The starting design was a 121-residue nanobody, modelled against an HNH domain-containing protein from Eubacteriales, with its three CDR loops spread across a target helix and a neighbouring loop.

Target sequence: MLKSCQYCGRIHPKNYDCGRKPKRIKRDTKAYRFHRTQAWQDKSIEIRRRDHYLCQCCIRLMHGTMRKHNYDDLSVHHIVPIAEDYEQRLDDDNLITVCGHHHEMAESGQIDREVLHEIAKEQNEKREMQG

Starting nanobody: EVQLVESGGGLVQPGGSLRLSCAASGSISWIFYMAWYRQAPGKGRELVAGIYSSGRTEYADSVKGRFTISRDNAKNTLYLQMNSLRPEDTAVYYCAFKIYLASEPGAYEYWGQGTLVTVSS

Modelled complex:
């Protein structure tokens, strides 16, 4: 499912106050607070390093890949979102480095979560064998 | 087009061993899951063992401790080491892979044509 406006669906004029968009200084979601923590900053660096600073979908030449060794526009994605299950927020099996394109594909369900979880597990196994 | 070719089947005495192989050919981006299934005469097809790209494995209870599944990702090849074979292991063994292709969204399931394993004294 596509989310237009994170707060109300964003299918409205930009000057329309839907009442669901928090003000900048009042932005206080659980996910927002978590993303500001030192624990997340440290974990995201750890996961990017685990993933060799490459999009894990692109390296596998999954659909939508423009180049195999894609190091542009990377983020660390929560496979099960924080809003759905806060307890998994720092689990190495729930975190994967992806480019913006594959991030959107994951968010829209075009890539099954089970597949992403197995990729994360594969990366965790490779790291353990190296160390 | 992706093709799977099984090998290693044959006739073996009870207690013996066989090693099955399944090689994939064609343009393959990534193989998410590989498995062996078997179908004995008069029975439905059943999962014997499966292995994910992570190395995580699954086994049917009837083969645990006797069969070992493994994969070689560099060769896109699946193996099944079958030890302590019993007459009830007699079946046609099929490999099946779930494969991602760059040209198509999602995973596709491919099947081999099967290799016969007969365990008989």
């Amino acid at each position: 499912m596509l989310k237009s406006c994170q707060y109300c669906g964003r299918i409205h004029p930009k000057n329309y106050d839907c009442g669901r968009k928090p003000k900048r200084i009042k932005r206080d979601t659980k996910a927002y607070r978590f993303h500001r923590t030192q624990a997340w900053q440290d974990k995201s660096i750890e996961i990017r390093r685990r993933d060799h600073y490459l999009c894990q979908c692109c390296i596998r030449l999954m659909h939508g890949t423009m180049r195999k060794h894609n190091y542009d526009d990377l983020s660390v994605h929560h496979i099960v979102p924080i809003a759905e299950d806060y307890e998994q927020r720092l689990d190495d099996d729930n975190l994967i480095t992806v480019c913006g394109h594959h991030h959107e594909m994951a968010e829209s369900g075009q890539i099954d979560r089970e597949v992403l979880h197995e990729i994360a597990k594969e990366q965790n196994e490779k790291r353990e064998m190296q160390g | 087009e992706v093709q799977l070719v099984e090998s290693g089947g044959g006739l073996v005495q009870p207690g013996g061993s066989l090693r099955l192989s399944c090689a994939a050919s064609g343009s393959i981006s990534w193989i998410f899951y590989m498995a062996w299934y078997r179908q004995a005469p008069g029975k439905g097809r059943e999962l014997v063992a499966g292995i994910y790209s992570s190395g995580r494995t699954e086994y049917a209870d009837s083969v645990k401790g006797r069969f070992t599944i493994s994969r070689d990702n560099a060769k896109n090849t699946l193996y099944l080491q079958m030890n302590s074979l019993r007459p009830e292991d007699t079946a046609v063994y099929y490999c099946a892979f779930k494969i991602y292709l760059a040209s198509e969204p999602g995973a596709y399931e491919y099947w081999g044509q099967g290799t016969l394993v007969t365990v008989s004294s």

Numbering is sequential along each chain and follows no antibody scheme. In CDR1, Trp30 lay against target Arg60, Met62, Val115 and Ile119, Phe32 against Glu114, Val115 and Glu118, and Ser29 against Leu61. From CDR2, Tyr52, Ser53, Ser54 and Arg56 faced the charged stretch of the target helix carrying Glu118, Lys121 and Glu122. In CDR3, Tyr100 covered target Met62 and Val115, while Ala102 and Pro105 met target His63.

All structures and changes in binding described here were computed, not measured. Each variant carried one binder substitution and was compared with the reference, meaning the best design up to that point.

## Variant 1: Tyr100Arg

With Tyr100Arg in CDR3, predicted affinity fell sharply. The tyrosine had rested on target Met62 and Val115, whereas the arginine variant could not be placed reliably on the target. A charged group is probably a poor substitute for a ring over these nonpolar side chains.

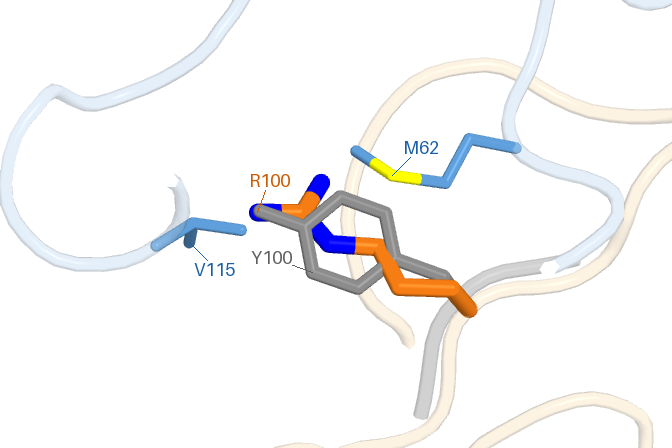
Tyr100Arg near target Met62 and Val115, with the old side chain in gray, the new one in orange and target residues in blue. Dashes in these pictures mark polar contacts in a single prediction; the text counts only contacts that most of the models share.

## Variant 2: Tyr52Phe

Tyr52Phe in CDR2 scored level with the reference and was not kept. Either ring lay against target Glu118, so the hydroxyl appeared dispensable. Binder Ala102 picked up a contact with target Leu61, without evident benefit.

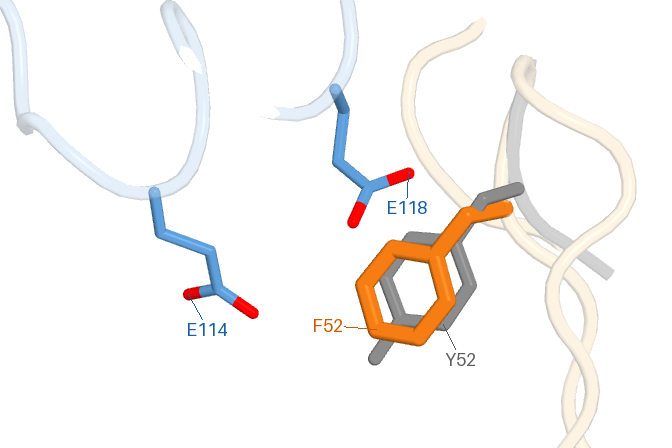
Tyr52Phe beside target Glu114 and Glu118.

## Variant 3: Ser54Arg

Ser54Arg, also in CDR2, scored far below the reference. Serine had hydrogen-bonded to target Glu118 and sat against Lys121 and Glu122, but with arginine no dependable binding mode emerged. Despite the nearby glutamates, the long side chain may have been crowded, or repelled by Lys121.

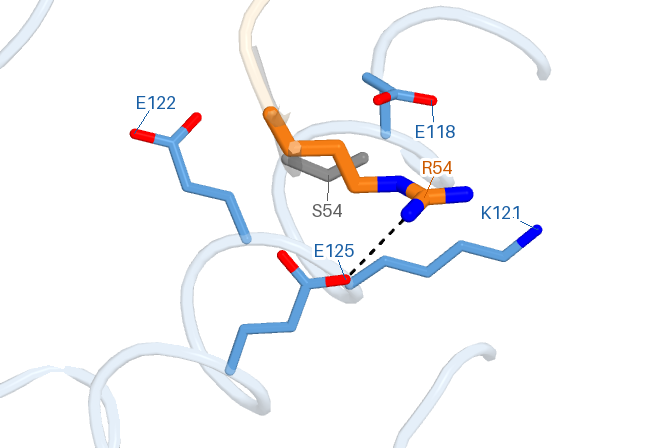
Ser54Arg with target Glu118, Lys121, Glu122 and Glu125.

## Variant 4: Ser54Asp

Predicted affinity fell steeply with Ser54Asp, and the modelled complex became uncertain. Aspartate would replace a hydrogen-bond donor with a negative charge beside target Glu118 and Glu122. Since both charges fared badly, serine's small size or its hydroxyl seemed to matter.

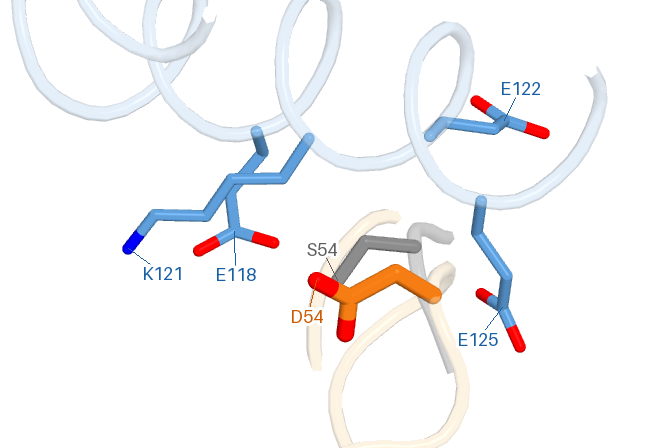
Ser54Asp with target Glu118, Lys121, Glu122 and Glu125.

## Variant 5: Ser53Arg

Ser53Arg, one position earlier in CDR2, produced a large fall in predicted affinity. The serine had hydrogen-bonded to target Glu122. Arginine could in principle form a salt bridge there, but the variant had no convincing placement, perhaps for lack of room so close to the helix.

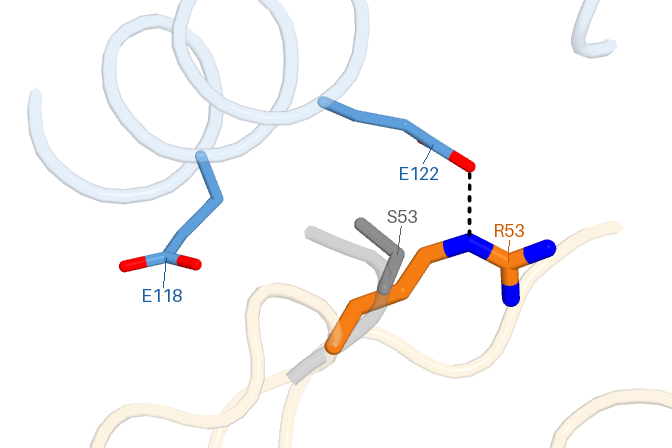
Ser53Arg near target Glu118 and Glu122.

## Variant 6: Tyr100Ile

Tyr100Ile left predicted affinity about the same, so tyrosine stayed. Isoleucine preserved the packing against target Met62 and Val115, although binder Trp30 lost touch with Met62. Set beside the arginine result, this suggested that the position needed hydrophobic surface more than an aromatic ring.

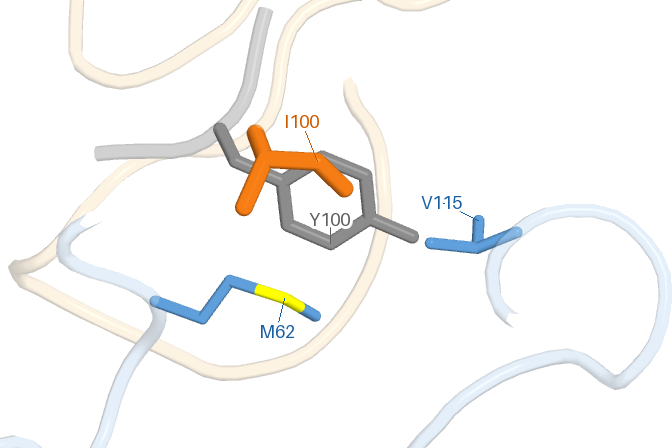
Tyr100Ile beside target Met62 and Val115.

## Variant 7: Trp30Gln

The CDR1 substitution Trp30Gln scored far below the reference. Tryptophan had spanned target Arg60, Met62, Val115 and Ile119, and with glutamine the nanobody's position was left in doubt. A smaller, polar side chain presumably could not cover this largely nonpolar patch as the broad indole ring had.

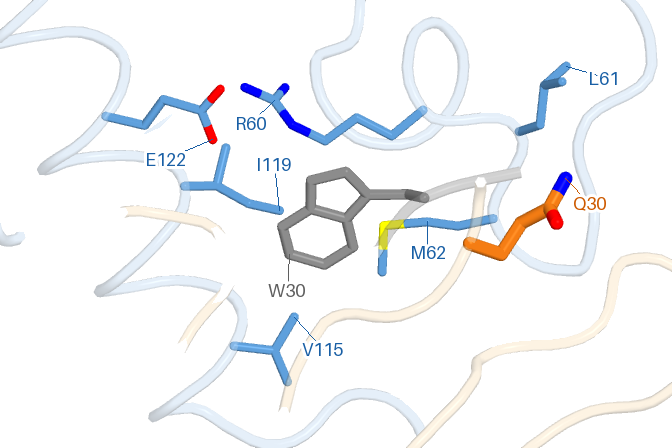
Trp30Gln among target Arg60, Leu61, Met62, Val115, Ile119 and Glu122.

## Variant 8: Ser53His

Predicted affinity fell with Ser53His. Histidine kept a hydrogen bond to target Glu122 and added packing against it, but binder Trp30 lost its contact with target Met62, and binder Ser54 its contact with target Lys121. The extra bulk may have shifted the neighbouring loops, which would also fit the arginine result.

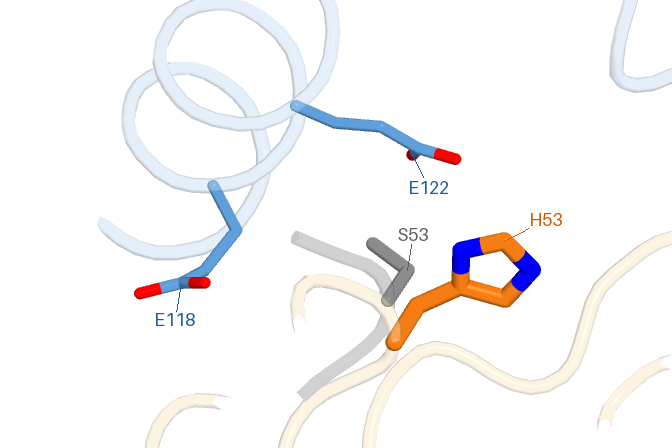
Ser53His near target Glu118 and Glu122.

## Variant 9: Ser29Gly

Ser29Gly in CDR1 scored on a par with the reference and was not adopted. Serine had touched target Leu61 and hydrogen-bonded to its backbone, while glycine made no lasting contact. Those interactions apparently contributed little overall.

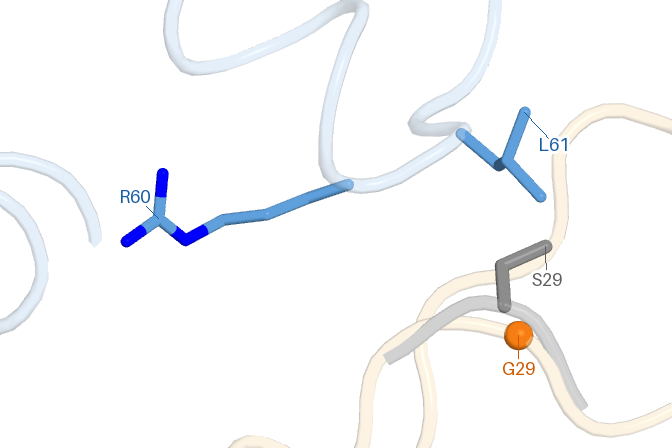
Ser29Gly beside target Arg60 and Leu61.

## Variant 10: Ser54Asn

Ser54Asn sent predicted affinity far below that of the reference. No trustworthy arrangement remained to show whether the hydrogen bond to target Glu118 survived. Asparagine is neutral and can donate hydrogen bonds, so charge alone could not explain the losses here. A tight fit around serine would account for all three replacements.

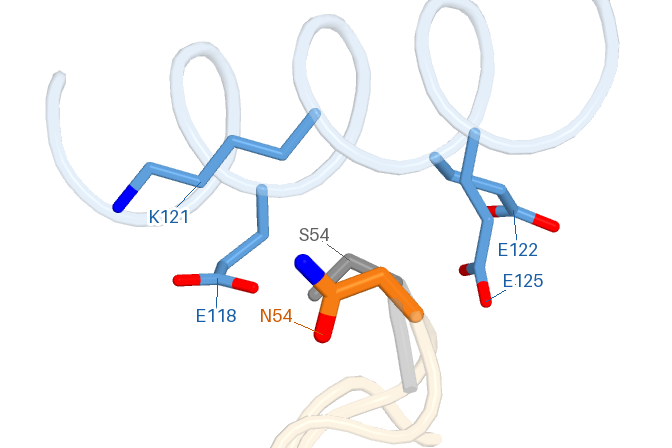
Ser54Asn with target Glu118, Lys121, Glu122 and Glu125.

## Variant 11: Leu101Asp

With Leu101Asp in CDR3, predicted affinity rose, and this variant became the reference. Leucine had only grazed target Leu61 and His63, whereas Asp101 formed a main-chain hydrogen bond with the backbone of His63. Because the carboxylate was not part of that bond, it may have helped indirectly by favoring a suitable loop shape.

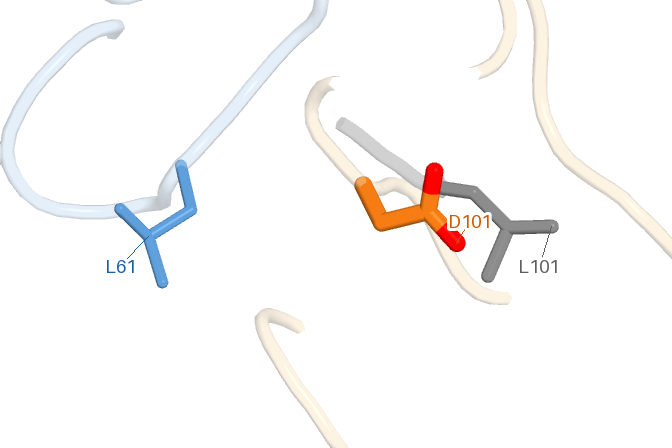
Leu101Asp near target Leu61.

## Variant 12: Phe32Val

Phe32Val in CDR1 scored far below the new reference. The ring had pressed against target Val115 and Glu118, but valine held no consistent contact, and the backbone bond between binder Asp101 and target His63 disappeared too. Although hydrophobic, valine was probably too short to reach the helix.

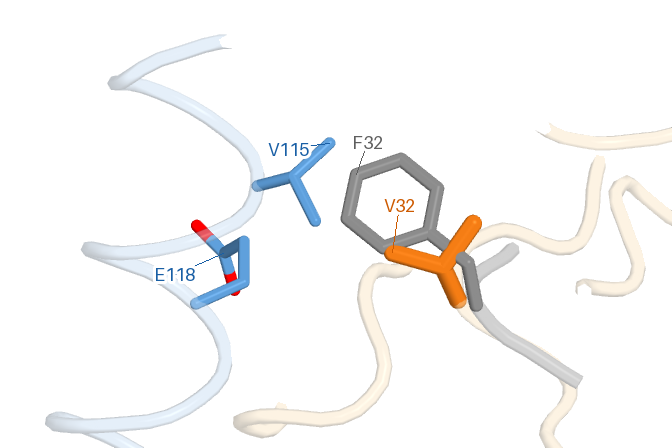
Phe32Val with target Val115 and Glu118.

## Variant 13: Tyr108Lys

Tyr108Lys in CDR3 scored above the reference and was carried forward alongside Leu101Asp. Neither tyrosine nor lysine made persistent contact with the target, and binder Ser29 stopped packing against target Leu61. The contacts did not explain this gain.

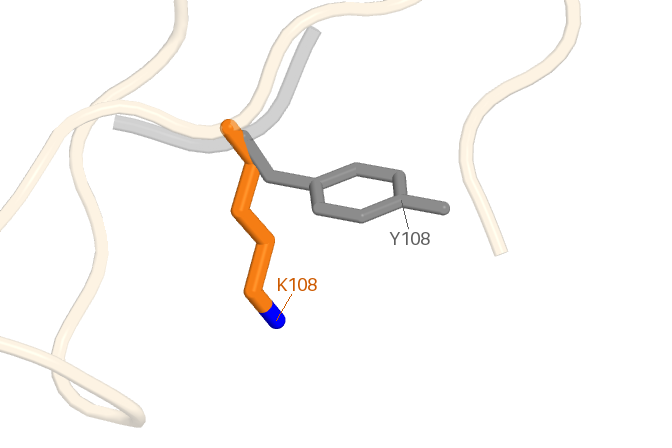
Tyr108Lys, with no target residue close enough to be drawn.

## Variant 14: Ala102Ile

Predicted affinity rose with Ala102Ile in CDR3, making Leu101Asp + Tyr108Lys + Ala102Ile the reference. Alanine's main chain had hydrogen-bonded to target His63 and to the backbone of target Leu61. Isoleucine retained both bonds and also nestled against Leu61. The gain plausibly came from adding nonpolar contact where the backbone was already anchored.

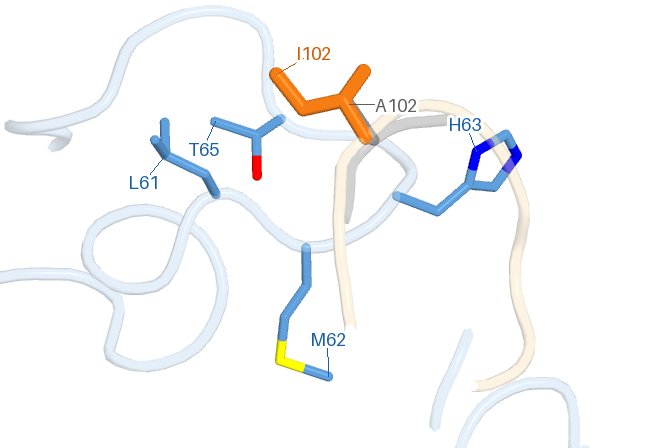
Ala102Ile beside target Leu61, Met62, His63 and Thr65.

## Variant 15: Phe32Asp

Phe32Asp caused a steep fall in predicted affinity. Phenylalanine had covered target Glu114, Val115 and Glu118, and the aspartate variant yielded no credible complex. As with valine, losing the large ring was the likely problem, perhaps compounded by placing a negative charge near two glutamates.

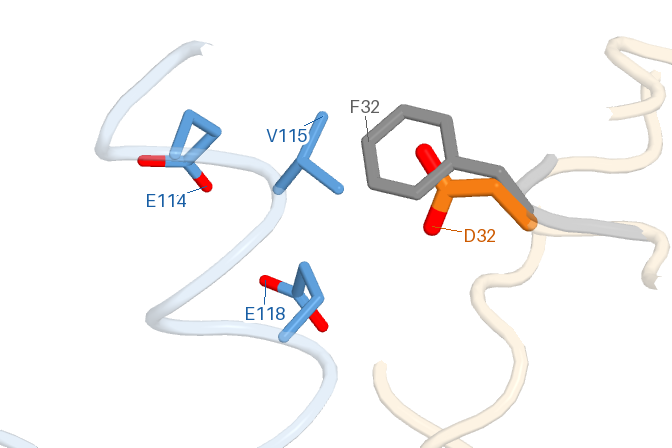
Phe32Asp with target Glu114, Val115 and Glu118.

## Variant 16: Tyr100His

Tyr100His scored below the reference. Histidine still lay on target Met62 and Val115, but binder Trp30 lost a hydrogen bond to target Glu122 that was present in the reference. The more polar ring may have suited this patch less well, consistent with isoleucine being tolerated and arginine faring much worse.

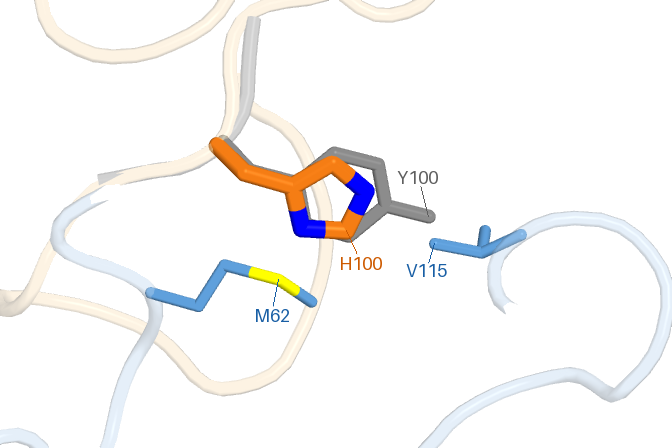
Tyr100His beside target Met62 and Val115.

## Variant 17: Tyr52Leu

Predicted affinity was essentially unchanged by Tyr52Leu, and the reference stood. Leucine took over the packing against target Glu118, and binder Ser53 and Ser54 gained hydrogen bonds to that glutamate. Meanwhile, binder Arg56 lost both its salt bridge to Glu118 and its proximity to the like-charged target Lys121. These changes may have roughly cancelled.

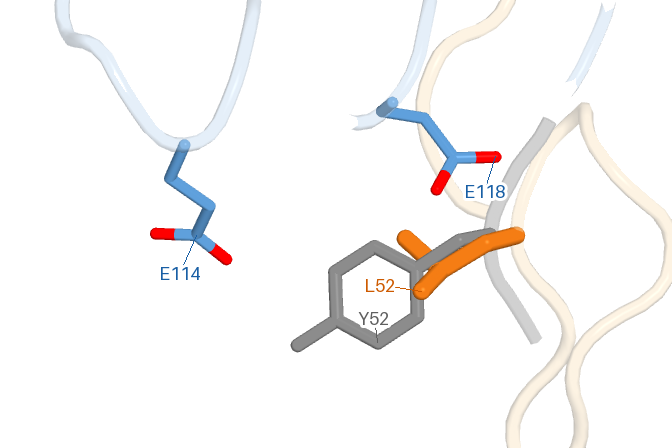
Tyr52Leu beside target Glu114 and Glu118.

## The resulting design and what the predictions favored

The best design overall was Leu101Asp + Tyr108Lys + Ala102Ile, which scored far above the starting nanobody and had a confidently predicted interface.

Final nanobody: EVQLVESGGGLVQPGGSLRLSCAASGSISWIFYMAWYRQAPGKGRELVAGIYSSGRTEYADSVKGRFTISRDNAKNTLYLQMNSLRPEDTAVYYCAFKIYDISEPGAKEYWGQGTLVTVSS

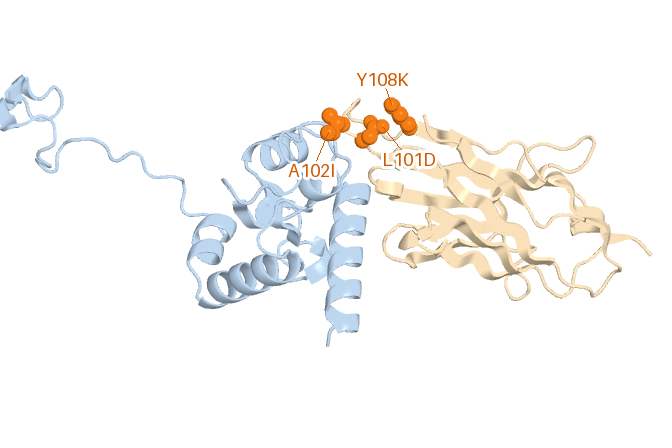
The whole final complex, with the target in pale blue, the binder in pale orange and the side chains changed by Leu101Asp + Tyr108Lys + Ala102Ile as orange spheres.

The predictions favored large hydrophobic side chains over the target patch around Met62 and Val115. Binder Trp30 and Phe32 appeared central, since every smaller replacement tried was very costly. Position 100 accepted tyrosine or isoleucine, suggesting that nonpolar coverage was enough there.

Against target Glu118 and Glu122, they favored small hydrogen-bond donors, with serine preferred to everything tried at binder positions 53 and 54. Position 52 was more forgiving, accepting phenylalanine or leucine, and position 29 tolerated glycine.

Along the target loop from Leu61 to His63, the preferred CDR3 made backbone hydrogen bonds, with aspartate at 101 and an isoleucine at 102 that added packing. Lysine at 108 was also favored, for reasons that remained unclear.

The substitutions to avoid, by these predictions, were those that shrank the aromatics at binder positions 30 and 32, put a charged or more polar residue at 100, or enlarged the serines at 53 and 54, even when a positive charge looked like a natural partner for the target's glutamates.